Target, an actinomycete phosphoglycerate mutase: MLILVRHAMPAHGPDTPARDWVLAPEGREAARELCSLLPTGARLVASSEPKAIGTVEPAGEVVQDPRFDEISRVEAYDDDFRTQRLAYVQGADHADWEARGEVVERFGAGVAEQLAAAGGQPLVIATHGMAMTLWLTATIGLDDPGAFWADLRFPDAQVVDLGAATVVRLGGFA

Starting design, an 80-residue minibinder: SDDDEEDRKKIEKIYKEFKKLAKKLLKEAKDDKFIRDTANLLVKAVDHRYENRDKSKVSDFEELLEELEKLEKQLKKKLR

Modelled complex:
Amino acid sequence: MLILVRHAMPAHGPDTPARDWVLAPEGREAARELCSLLPTGARLVASSEPKAIGTVEPAGEVVQDPRFDEISRVEAYDDDFRTQRLAYVQGADHADWEARGEVVERFGAGVAEQLAAAGGQPLVIATHGMAMTLWLTATIGLDDPGAFWADLRFPDAQVVDLGAATVVRLGGFA
Amino acid sequence: SDDDEEDRKKIEKIYKEFKKLAKKLLKEAKDDKFIRDTANLLVKAVDHRYENRDKSKVSDFEELLEELEKLEKQLKKKLR
Repeated sequence: MLILVRHAMPAHGPDTPARDWVLAPEGREAARELCSLLPTGARLVASSEPKAIGTVEPAGEVVQDPRFDEISRVEAYDDDFRTQRLAYVQGADHADWEARGEVVERFGAGVAEQLAAAGGQPLVIATHGMAMTLWLTATIGLDDPGAFWADLRFPDAQVVDLGAATVVRLGGFA
Repeated sequence: SDDDEEDRKKIEKIYKEFKKLAKKLLKEAKDDKFIRDTANLLVKAVDHRYENRDKSKVSDFEELLEELEKLEKQLKKKLR
């Protein structure tokens, strides 16, 4: 069983790069709630980003794997960044953003290796909205990747069936 | 208020529908480990929402029921 988790709500700060943000207090509460519902004895993996690690850390020891990091990008501070994120999720590549094919490749390699390491135990991967949406689109075929991405919550848990190419949402918390 | 009472009645109805469908699905998916394990996780999620229903919305229950119905459709497709 594979479960993909979008990280809980981070504490936004102008003095800290987004990749270094930790969970906000409400995000920590939602993370504890999510973790109470995860399968017992699951292998816990997260991206290298603190907000992802913190989301599943209440459930036990977390293995970090940077192949599950959010996409690398440069965003302008204007209305276009939301439009750029949606277009990217829908199929566009942007200058100074990680190429979509590279994200899919690294994420997929990470999933394959971590499933093998889980040895038949449930695998939980804490990750980020755009990276997981790209990989799910390429791997199982999402009908509407833009809508899927826009509907993700902080946190949000998805059960993935690679054999049937399906996703079941456990729901968002907070 | 009347809106709060109406929401409680809707939540009770959806929860009962969910539990009934989950029992049926778990019986039918006896040999399908993915369907069984996923249904059990959805049951765990709905039970958690129900225990905390004063903090939950009707939509939280509607969404979980929709996911369980989707899982039932996946099983029926496998049985064809």

The site on the target combines a helix bearing E33, S36 and L37, the nearby M1 and P39, strand residues V159, D161 and T166 through G171, the loop residue R153 and the C-terminal tail. The binder covers it with its second and third helices. All structures here are predictions, and every outcome is computed from them rather than measured. Each variant is compared with the baseline, the best design up to that point.

The first variant is H48→W. In helix 2 of the binder, H48 hydrogen-bonds to target E33 and rests against E33 and L37. Predicted binding is weaker. Tryptophan keeps the packing and reaches target F173, but the hydrogen bond is gone, which suggests that extra aromatic surface does not repay the lost polar contact.

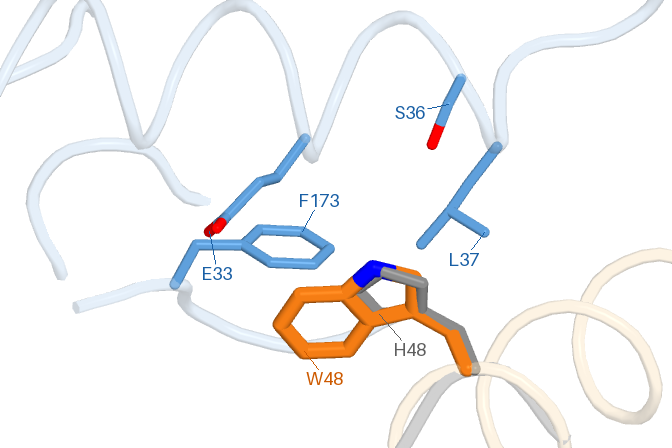
H48→W beside target E33, S36, L37 and F173, with the old side chain in gray, the new one in orange and target residues in blue. The close-ups each come from a single predicted structure, whose polar contacts are dashed; some don't hold up in repeat predictions, and the text doesn't count them.

D4→S/H48→W pairs the same swap with one at binder D4, a helix 1 residue with no consistent target contact. This variant comes out far behind in the prediction and cannot be placed reliably on the target. The contacts do not explain why a remote serine deepens the loss.

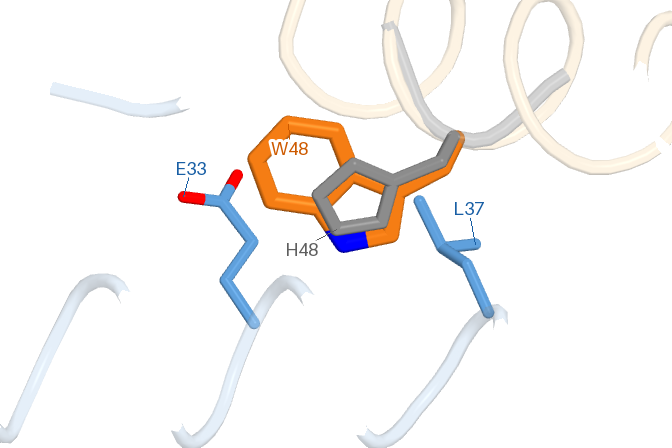
H48→W near target E33 and L37, with the variant superimposed on the baseline pose.

L41→M alters a helix 2 leucine that lies against target M1, P39 and L170. The predicted effect is negative. Methionine retains those neighbors and adds I3 and V159, so lost contacts are not the cause. The branched, less flexible leucine may simply fit this hydrophobic patch better.

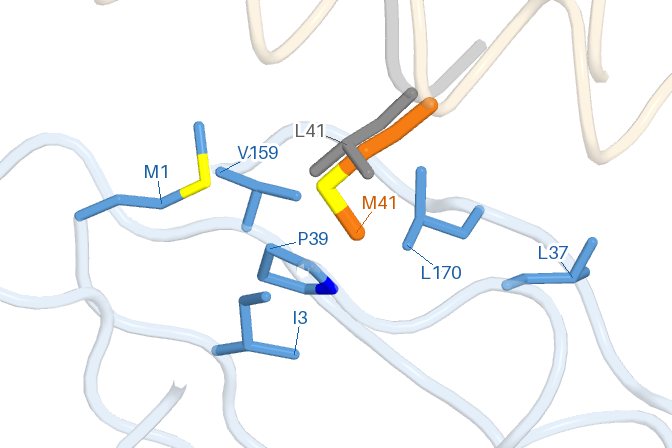
L41→M among target M1, I3, L37, P39, V159 and L170.

In D37→L/E67→K, binder D37 starts against target M1, while E67, in helix 3, lies along target V168 and R169 and hydrogen-bonds to the R169 backbone. Predicted binding is much weaker, and no dependable arrangement of the complex emerges. Two acids disappear and a lysine is introduced near an arginine, but this variant cannot separate those effects.

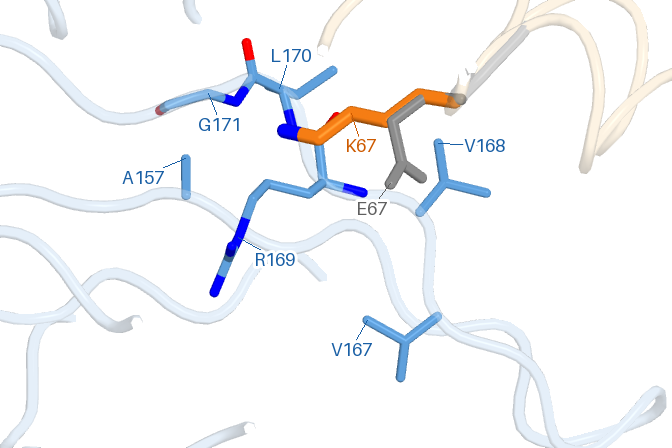
E67→K near target V167 through G171, with the variant overlaid on the baseline pose.

E67→F replaces the same strand-binding glutamate with an aromatic ring. The predicted effect is strongly negative. The ring settles against target R169, L170 and G171 without the backbone hydrogen bond, and target V168 trades binder L42 for F34. In this setting, the new packing apparently cannot replace the polar anchor.

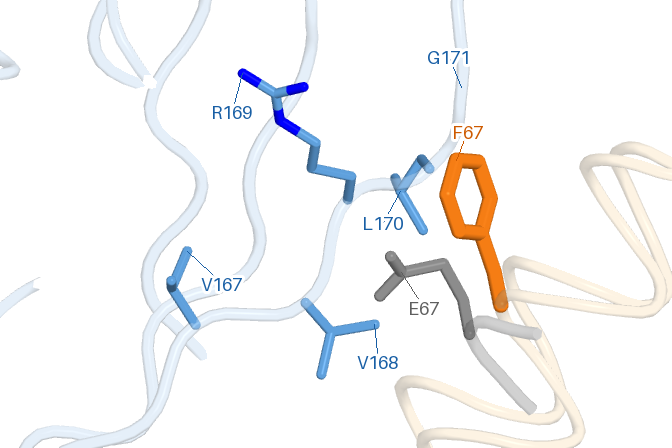
E67→F alongside target V167 through G171.

L64→A/Q74→M changes two peripheral helix 3 residues, which only graze target L170 and T166, respectively. Predicted binding is essentially unchanged, and the baseline stays. A64 makes no lasting contact, M74 leans on T166, and small gains and losses appear elsewhere. The swaps may each matter little, or they may offset one another.

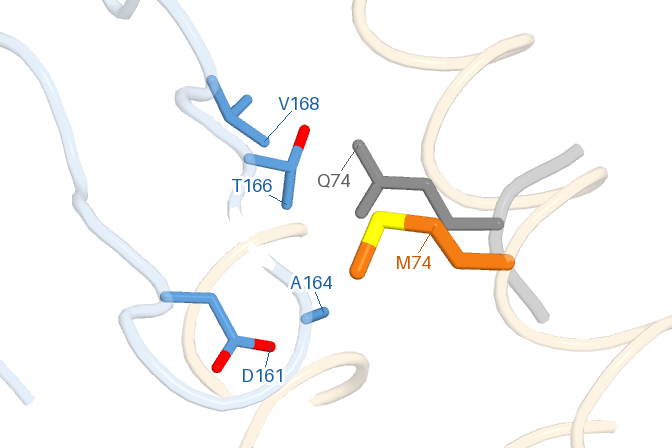
Q74→M near target D161, A164, T166 and V168.

H48→I puts a branched aliphatic residue in place of the histidine that meets target E33 and L37. It falls far behind in the prediction, with no trustworthy placement on the target. Like tryptophan, isoleucine forfeits the histidine's bond to E33, and its lack of a flat ring may account for the larger penalty.

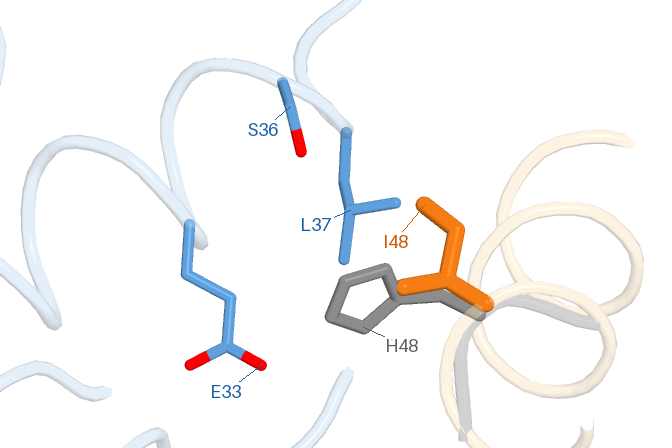
H48→I near target E33, S36 and L37, with the variant superimposed on the baseline pose.

F34→K/E67→I removes both the helix 2 phenylalanine that covers target V159, V160 and D161 and the glutamate bonded to the R169 backbone. Predicted binding is much weaker. The binder repositions, K34 finds no stable partner, and I67 moves to target T166 and V168, while binder T38 and L42 lose their strand contacts. Disrupted hydrophobic packing is a plausible cause, though neither swap is isolated.

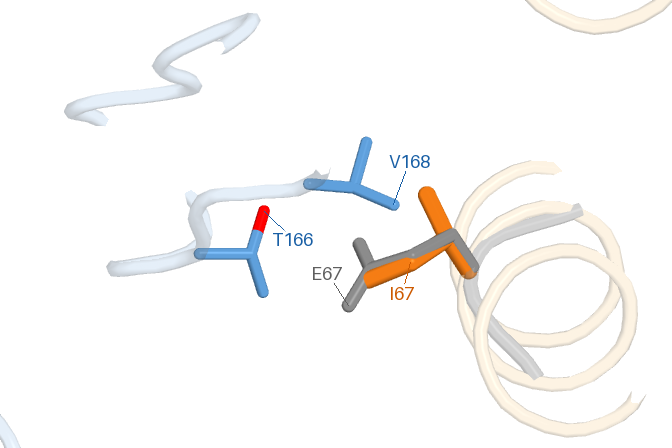
E67→I beside target T166 and V168, with the baseline binder overlaid on the variant's pose.

A45→G trims a helix 2 alanine that brushes target L37 and L170. This variant comes out ahead in the prediction and becomes the baseline. Glycine sits lightly against target L37, G171 and G172. Binder R49 now lies against G172 and moves its backbone hydrogen bond from G172 to F173, while binder L64 meets G171. Glycine usually destabilizes a helix, but removing the methyl group seems to let the target's tail nestle closer.

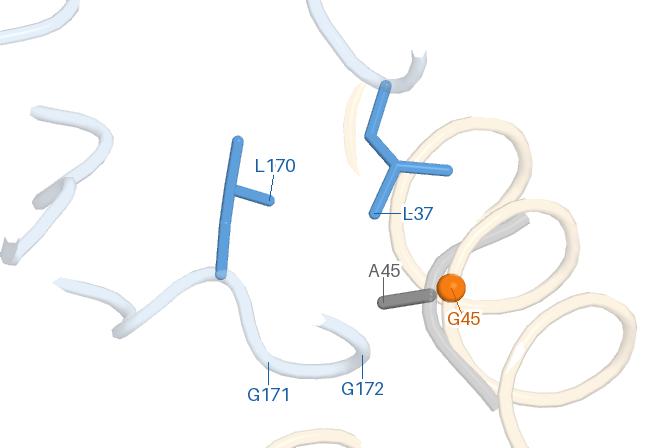
A45→G facing target L37, L170, G171 and G172.

On the G45 baseline, E67→K reverses the charge of the residue that still holds target V168 and R169. The predicted effect is large and negative. Lysine only skims R169, L170 and G171, and binder T38 and L42 lose target V159 and V168, respectively. The missing backbone hydrogen bond and repulsion from R169 probably both contribute.

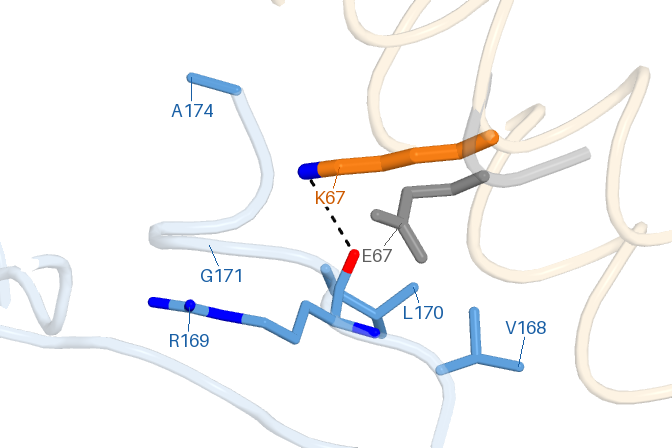
E67→K near target V168 through G171 and A174.

D37→E lengthens the binder acid that rests on target M1. The prediction is about level, and the swap is not retained. Glutamate makes the same contact with the same charge, so this position appears to have room for an extra methylene.

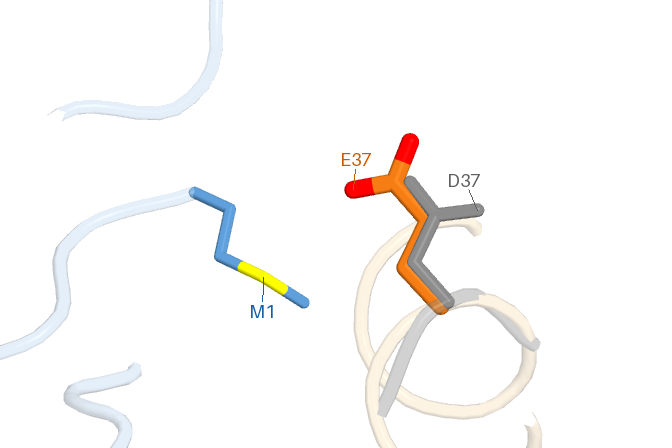
D37→E next to target M1.

Q74→Y changes a helix 3 glutamine that, in the current baseline, touches target T166 and hydrogen-bonds to both D161 and T166. Predicted binding is weaker. Tyrosine keeps the bond to D161 and spreads over D161, A164 and T166, but loses the bond to T166. Since methionine was tolerated here in an earlier pair, the rigid ring may be as much to blame as the lost bond.

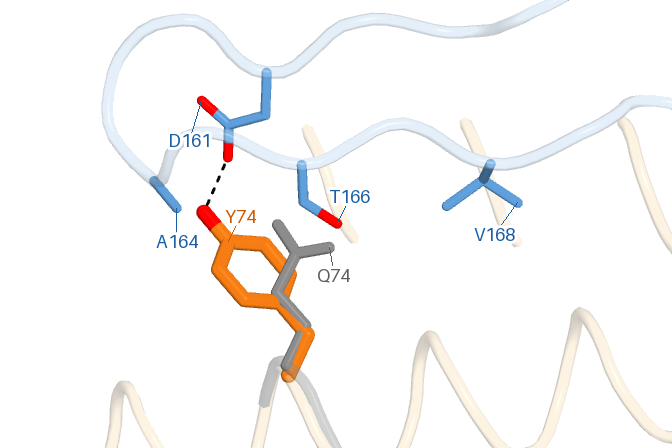
Q74→Y among target D161, A164, T166 and V168.

L64→R introduces a charge where the binder's leucine meets target G171. The variant lands far behind in the prediction. Arginine hydrogen-bonds to the target G172 backbone, and binder R49 switches back to that residue, giving up its bond to F173. A long cation beside R49 may disturb the seating of the tail in a way that the small alanine tried earlier would not.

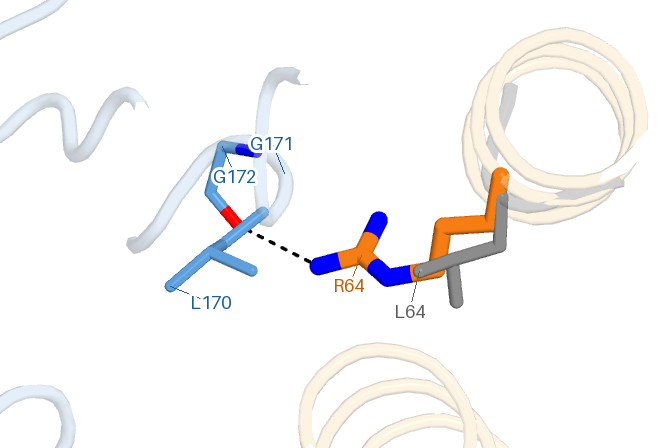
L64→R beside target L170, G171 and G172.

K44→Y/R49→L replaces two basic residues of helix 2. K44 lies against target L37 and hydrogen-bonds to the backbone of target S36 and L38, while R49 contacts G172 and bonds to the F173 backbone. Predicted binding is far weaker, and the binder's position becomes uncertain. Losing backbone anchors at both the target helix and the tail is the likely reason, but their shares are unknown.

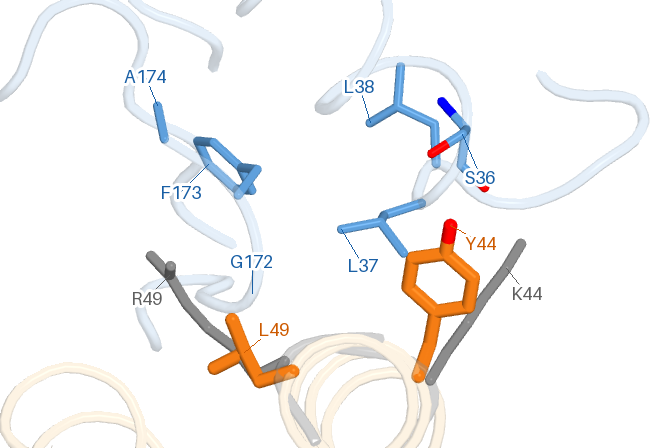
K44→Y/R49→L near target S36 through L38 and G172 through A174, with the variant overlaid on the baseline pose.

T38→L/E67→F changes the helix 2 threonine that sits on target V159 and V168, together with the glutamate at V168 and R169. The predicted effect is positive, and both swaps join G45 in the baseline. The binder adopts a different position, with its L38 against target M1 and F67 across target D161, T166, V167 and V168. Binder H48 gains target F173, while F34 leaves V159 and V160. E67→F alone was strongly unfavorable on the starting design, where the ring lay farther along the strand. Its value therefore seems to depend on a new seating that L38, perhaps with G45, permits, although T38→L is not tested alone.

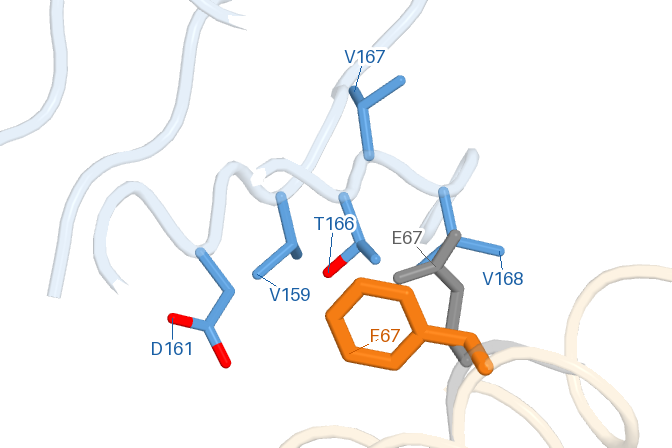
E67→F beside target V159, D161 and T166 through V168, with the previous binder superimposed on the variant's pose.

K55→F/K70→S alters a binder loop lysine that now rests on target F173 and a helix 3 lysine that grazes T166. Predicted binding is much weaker. F55 does not engage the target, and S70 only brushes A164. Binder N52 also loses F173, while R49 loses its bond to G172 and approaches the like-charged target R169. Release of the tail may explain the drop, though either swap could be responsible.

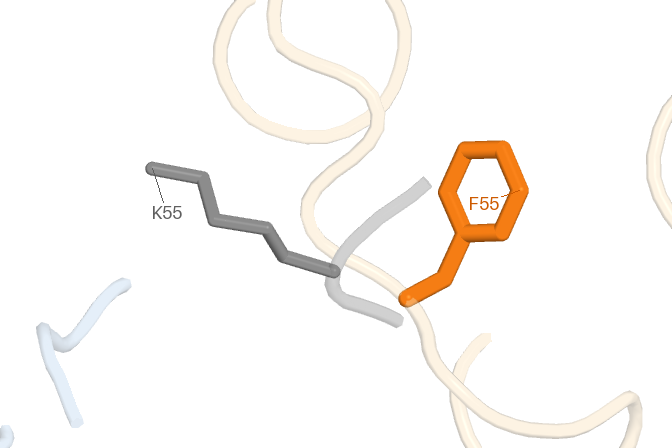
K55→F, with the baseline binder overlaid on the variant's pose and no target residue near enough to draw.

D37→S removes the charge from a binder residue now in only marginal contact with target M1. It comes out far behind in the prediction. Serine touches M1 just as lightly, yet binder N52 and K55 lose target F173, and binder D60 loses its salt bridge to R169. Local contacts do not explain these distant changes, although the tolerance for glutamate hints that the negative charge matters.

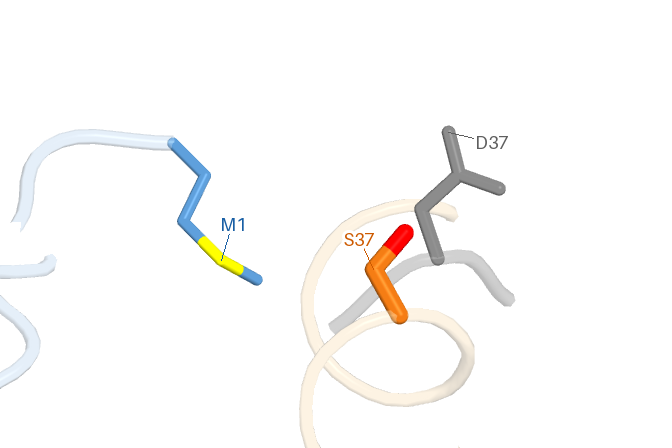
D37→S next to target M1.

F34→Y/K55→P changes the binder phenylalanine lying against target D161 and the loop lysine on F173. The predicted effect is strongly negative. Y34 hydrogen-bonds to D161 and reaches target M1, but P55 makes no sustained contact, and binder N52 and R49 again let go of F173 and G172. Both variants lacking K55 lose this hold on the tail, which implicates the lysine without isolating it.

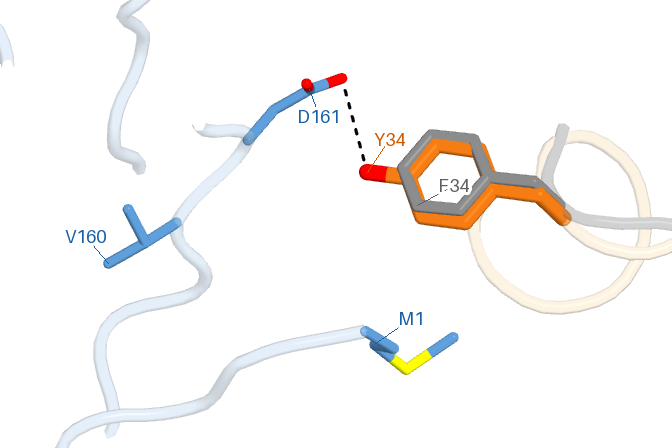
F34→Y among target M1, V160 and D161.

The best design overall carries T38→L/A45→G/E67→F. Its predicted binding is much stronger than that of the starting design, and its interface is modelled with confidence.

Final sequence: SDDDEEDRKKIEKIYKEFKKLAKKLLKEAKDDKFIRDLANLLVKGVDHRYENRDKSKVSDFEELLEFLEKLEKQLKKKLR

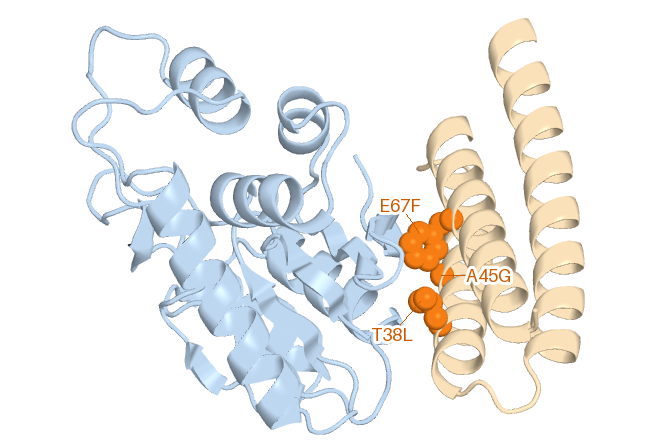
The final complex, with the target in pale blue, the binder in pale orange and side chains that differ from the start as orange spheres.

For this target, the predictions favor a hydrophobic center flanked by polar anchors. Binder leucines at 38 and 41 cover target M1, with L41 also reaching L170. Binder F34, L64 and F67 cover the strand surface from D161 to V168, though F67 is favored only in the design that also has L38 and G45. Without that pair, glutamate is the best residue tried at 67. Position 45 does better as glycine than alanine, apparently leaving room for the target's tail.

At the edges, the predictions favor histidine at 48 for target E33, lysine at 44 for the S36 backbone, and R49, N52 and K55 along G172 and F173, with the evidence for 44, 49 and 55 coming from paired swaps. An acid suits binder position 37, and binder D60 pairs with target R153 and R169, although binder R49 and K57 remain close to the like charge of R153. The changes to avoid are new positive charge at 64 or 67, hydrophobic replacements for H48, methionine at 41, tyrosine at 74, and swaps that add local contacts while loosening the hold on the target's tail.